Client: A tyrosine on one of the target's helices meets several binder side chains at once. The target is an ArsR family transcriptional regulator from Streptomyces, and the design is an 84-residue minibinder.

Target sequence: MVNEQTGRWSFLTGYARVLIVVARDPAIRLCDIAAACHITERTAQNIVTGLEQAGYLRRERAGRRTRYILCLDGTLRHPTEAHLPVRALLELFTRHDGKR

Starting binder: SDFEPENMSDEQIFAFVYLELILLFLIGTDKELSEFAKSGAEYIKHIKSKELKQLLVDLAGSLYKESGGKPVLKKVEDAFKAAA

How do they fit together?

Consultant: Every structure and binding outcome here is computed rather than measured. That tyrosine is target Y15, surrounded by E20, L23, L24 and I27 from the binder's first helix and E32 from its second. Each round is compared with the reference, the best design so far.

Client: What do the binder replacements L26Q, E32M and S62A do?

Consultant: They are predicted to be tolerated, without gain, so the reference stays. Binder Q26 keeps leucine's contact with target Y56 and adds a hydrogen bond, while M32 still touches target Y15 but loses its hydrogen bond. These effects may cancel. A62, in the third helix, only grazes target T80.

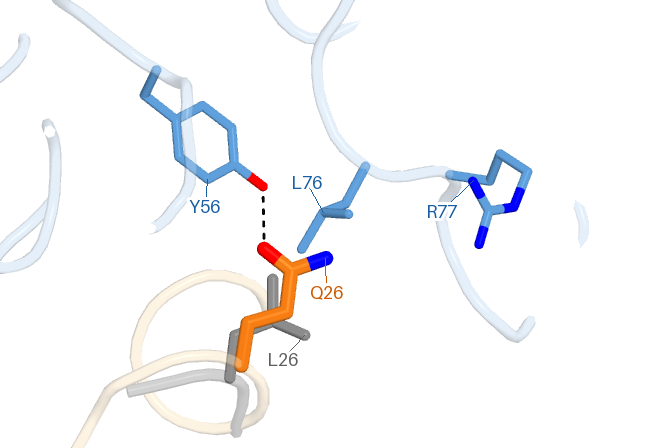
L26Q beside target Y56, L76 and R77, with the old side chain gray, the new one orange and target residues blue. In every panel, a dashed line is a polar contact in that particular model; some don't hold up in repeat predictions, and the text doesn't count them.

Client: What about E20G, Y43D and L59M?

Consultant: That round is predicted to be severely damaging, and the binder cannot be placed reliably. Binder E20 hydrogen-bonds to the backbone of target G14, Y15 and A16, and glycine has no side chain to do so. That may explain it, although binder Y43's aromatic contact with target W9 also goes.

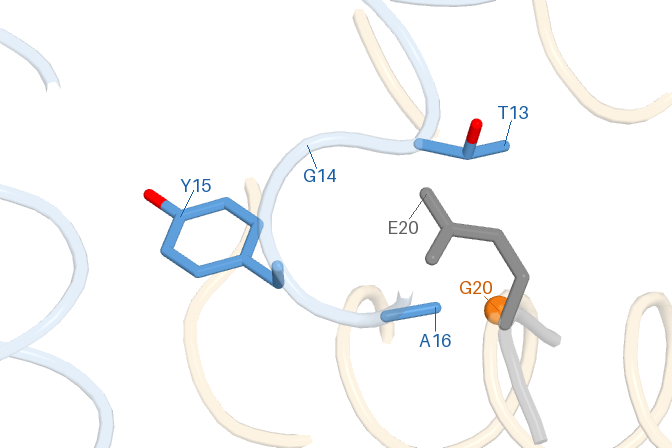
E20G with target T13, G14, Y15 and A16.

Client: And L59H alone?

Consultant: It comes out ahead in the prediction and becomes the reference. Neither side chain at this third-helix position holds a consistent target contact. Binder F25 newly meets target H78, but the contacts offer no direct explanation.

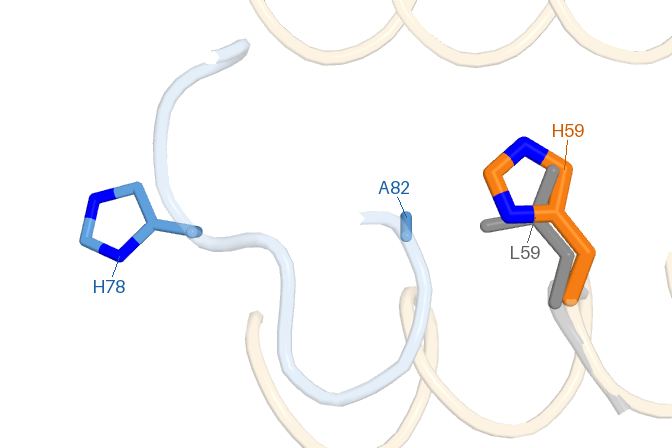
L59H near target H78 and A82.

Client: How does T29N fare?

Consultant: It is predicted to be tolerated, leaving the reference unchanged. This binder loop position makes no lasting target contact with either polar side chain.

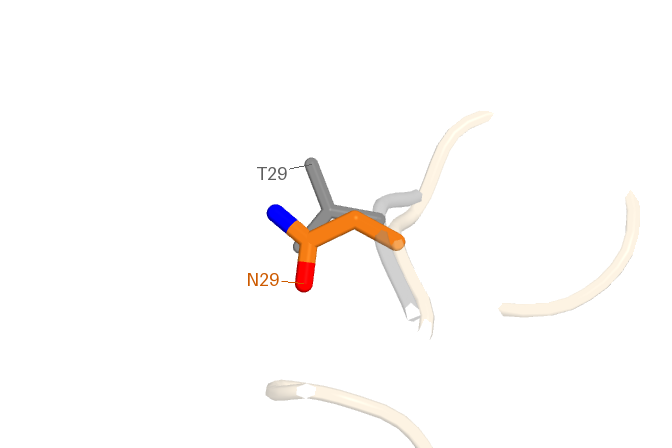
T29N, with no target residue close enough to draw.

Client: What happens with Q12E, Y18F and E20L?

Consultant: The result is a far poorer predicted binder, with no dependable placement. In the reference, binder Q12 hydrogen-bonds to target L92's backbone, Y18 rests against target L84 and L89, and E20 bonds to the backbone of target Y15 and A16. Glutamate lacks glutamine's amide donor and leucine's side chain cannot hydrogen-bond, so both polar attachments may fail.

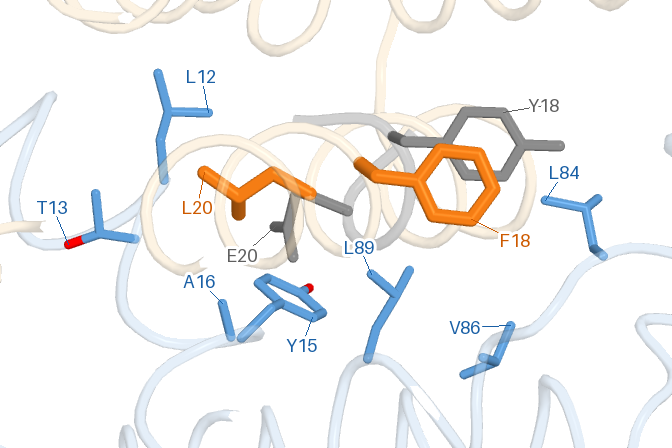
E20L and Y18F with target residues including Y15, A16, L84 and L89.

Client: What about F16L with L26Q?

Consultant: This design is predicted to bind more tightly, and both replacements join H59 in the reference. In the first helix, F16 lies against target A16, R17 and I20, which the smaller leucine only brushes. Q26 again hydrogen-bonds to target Y56, while binder F3 gains target F93 and binder L23 gains target A16. The helix may settle better, but neither replacement can be credited alone.

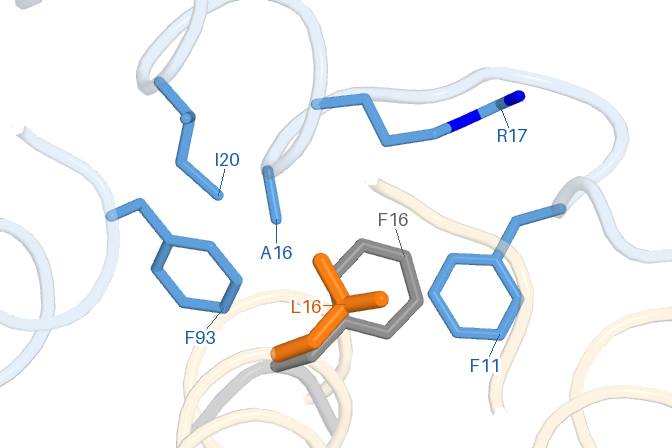
F16L among target F11, A16, R17, I20 and F93.

Client: And F3V, Y18L and I27L?

Consultant: They come out behind in the prediction. In the binder's opening loop, F3 covers target R17, I20, V21 and F93, whereas valine reaches only target W9 and R17. Binder L18 loses target L84, though L27 adds target A54. Losing the two rings probably costs too much hydrophobic coverage.

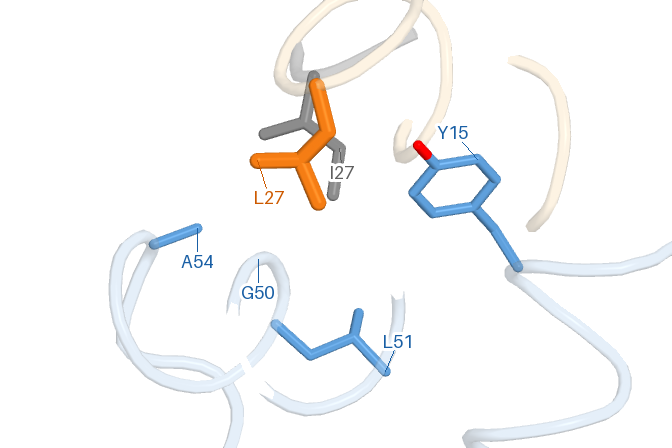
I27L with target Y15, G50, L51 and A54.

Client: How about F14Y, E20S and Q26P?

Consultant: That design is predicted to bind far more weakly. Serine appears too short for E20's hydrogen bonds to target T13 and the nearby backbone. Proline loses the bond to target Y56 and may distort the first helix. Binder Y14 adds contact with target L89, evidently without compensating.

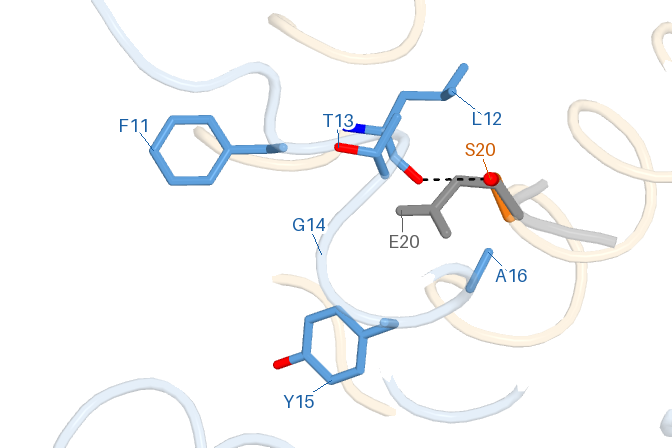
E20S beside target F11 through A16.

Client: What does G28A do?

Consultant: It is predicted to be tolerated, and the reference stands. This binder loop position gives up a faint contact with target Y15. Binder E6 gains a hydrogen bond to target W9 and I27 reaches target A54, with no net benefit.

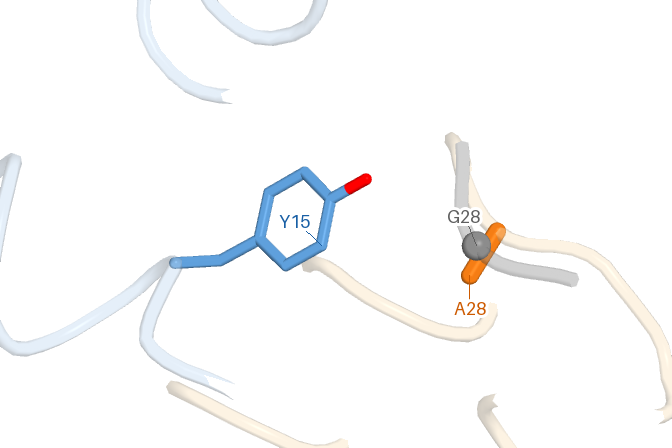
G28A near target Y15.

Client: And L19P with Y43R?

Consultant: The pair is predicted to be highly damaging. Binder L19 nestles against target V86, L89 and L90, and proline, lacking a backbone NH, probably disrupts the middle of the first helix. Although R43 bonds to target F11's backbone, the binder shifts, losing D2's salt bridge to target R24 and F3's contacts with target R17 and I20.

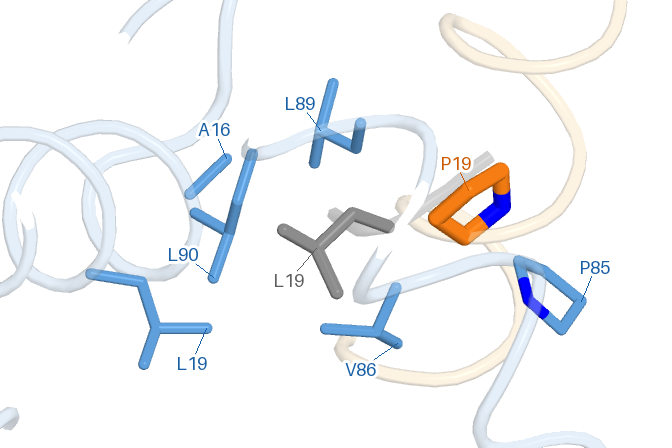
Binder L19P with target residues including P85, V86, L89 and L90.

Client: What about S1E, E4D and S62A?

Consultant: They make a poorer predicted binder, which the contacts do not readily explain. Binder position 1 loses only a light touch on target H38, D4 gains a hydrogen bond to target W9, and E6 forms a salt bridge with target R8. Position 62 stays disengaged.

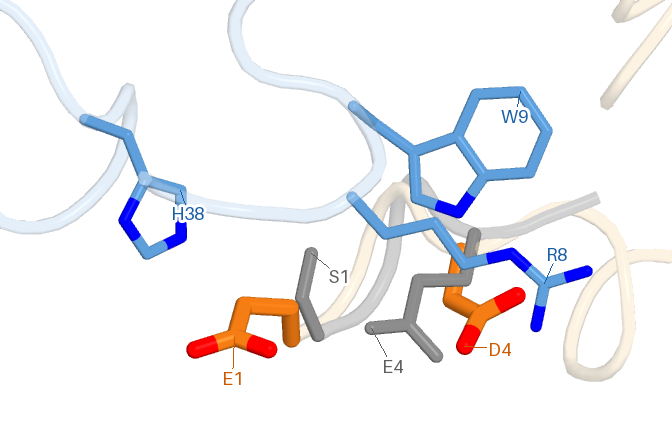
E4D and S1E with target R8, W9 and H38.

Client: How do F14D and E32F fare?

Consultant: Binding is predicted to weaken. Binder position 14 loses target L84, a hydrophobic partner ill suited to aspartate, and position 32 loses target T13 and its hydrogen bond to target Y15. The binder shifts, and Q26's bond to target Y56 goes too. Since the E32M round is tolerated, losing the Y15 bond seems insufficient by itself; phenylalanine's bulk or the new charge may matter.

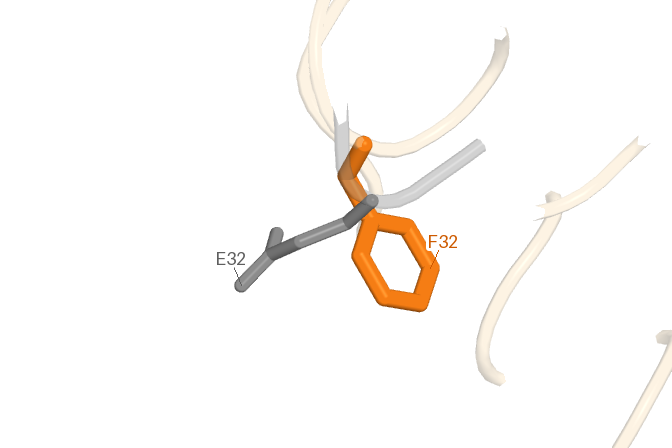
E32F, with the old binder laid onto the new pose and no target residue close enough to draw.

Client: What about L55M, H59L and E66A?

Consultant: They give a better predicted binder, which becomes the reference. All sit in the third helix. M55 now brushes target L84, the restored L59 meets target A82, and A66 trades a faint contact with target P79 for packing against target E81, possibly relieving repulsion between glutamates. Binder Y18 also gains a hydrogen bond to target H83's backbone. Histidine beats leucine in the earlier prediction, so position 59 may depend on its neighbours.

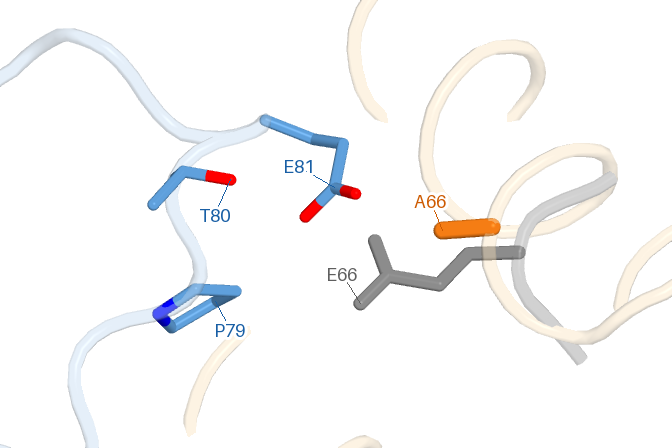
E66A beside target P79, T80 and E81.

Client: And L23V, I27F and F36L?

Consultant: This round falls behind in the prediction. Binder L23 touches target Y15, A16, L51 and Y56, but the shorter valine keeps only the tyrosines. F27 reaches target Y56 while Q26 loses its packing there, suggesting crowding. L36, in the second helix, merely skims target L12.

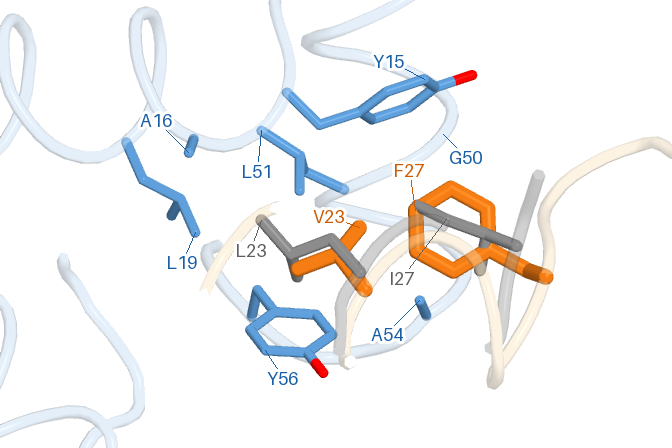
I27F and L23V with target residues including Y15, A16, L51 and Y56.

Client: What happens with E4D, L23V and Q26A?

Consultant: The design is predicted to bind more weakly. Valine again loses target A16 and L51, alanine gives up the hydrogen bond to target Y56 and contacts with target R77 and P79, and D4 lets go of target W9. Each side chain is shorter, so lost reach is a plausible cause.

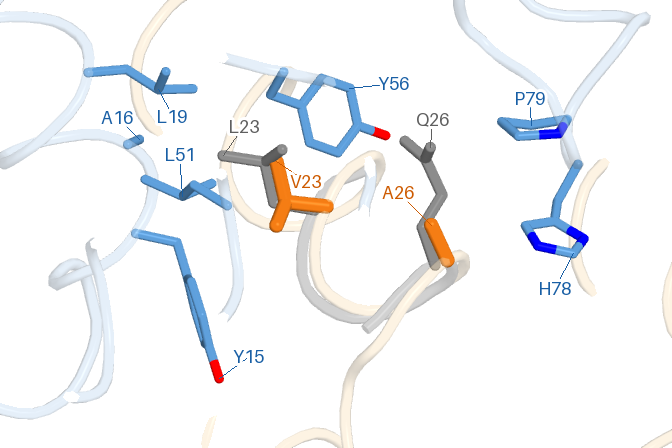
L23V and Q26A with target residues including A16, L51, Y56 and P79.

Client: And F3E alone?

Consultant: It is predicted to be damaging. Glutamate keeps target R17 and forms a salt bridge with target R24, but abandons target I20 and V21, while binder D2 loses its own bridge to that arginine. Hydrophobic contact is apparently sacrificed just to move a salt bridge.

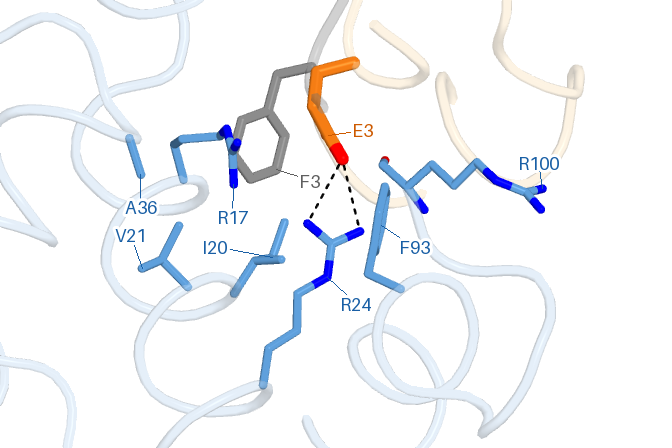
F3E with target residues including R17, I20, V21 and R24.

Client: Which design is best overall?

Consultant: The one carrying F16L, L26Q, L55M and E66A, with position 59 back to leucine. It is a far better predicted binder than the start, and its interface is modelled confidently.

Final binder: SDFEPENMSDEQIFALVYLELILLFQIGTDKELSEFAKSGAEYIKHIKSKELKQMLVDLAGSLYKASGGKPVLKKVEDAFKAAA

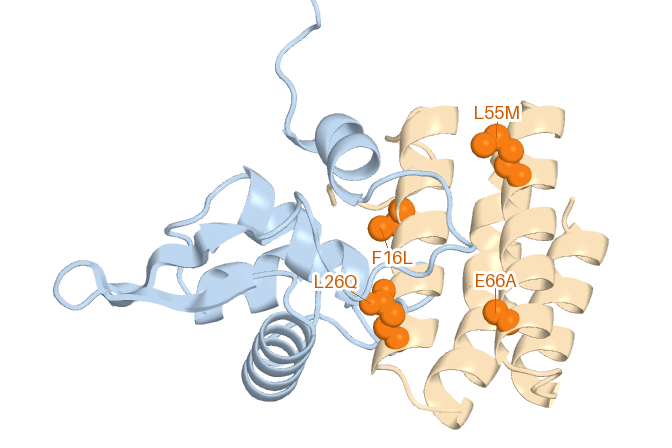
The final complex, with the target pale blue, the binder pale orange and side chains that differ from the start as orange spheres.

Client: So what does this target want from a binder?

Consultant: The predictions favor an unbroken first helix combining hydrophobic packing with well-placed hydrogen bonds. Binder E20 bonds to target T13 and the backbone of target Y15 and A16; every round replacing it falls far behind, though always alongside other replacements. Glutamine suits binder position 26, facing target Y56, and position 12, facing target L92's backbone.

They also favor binder F3's ring over target I20 and V21, aromatic F14 and Y18 beside target L84, and leucines at 19 and 23 reaching target L90 and L51, respectively. A small, uncharged residue at binder position 66 appears to suit target E81. They disfavor prolines in the first helix, shorter side chains at 20 and 23, and acidic residues facing hydrophobic patches.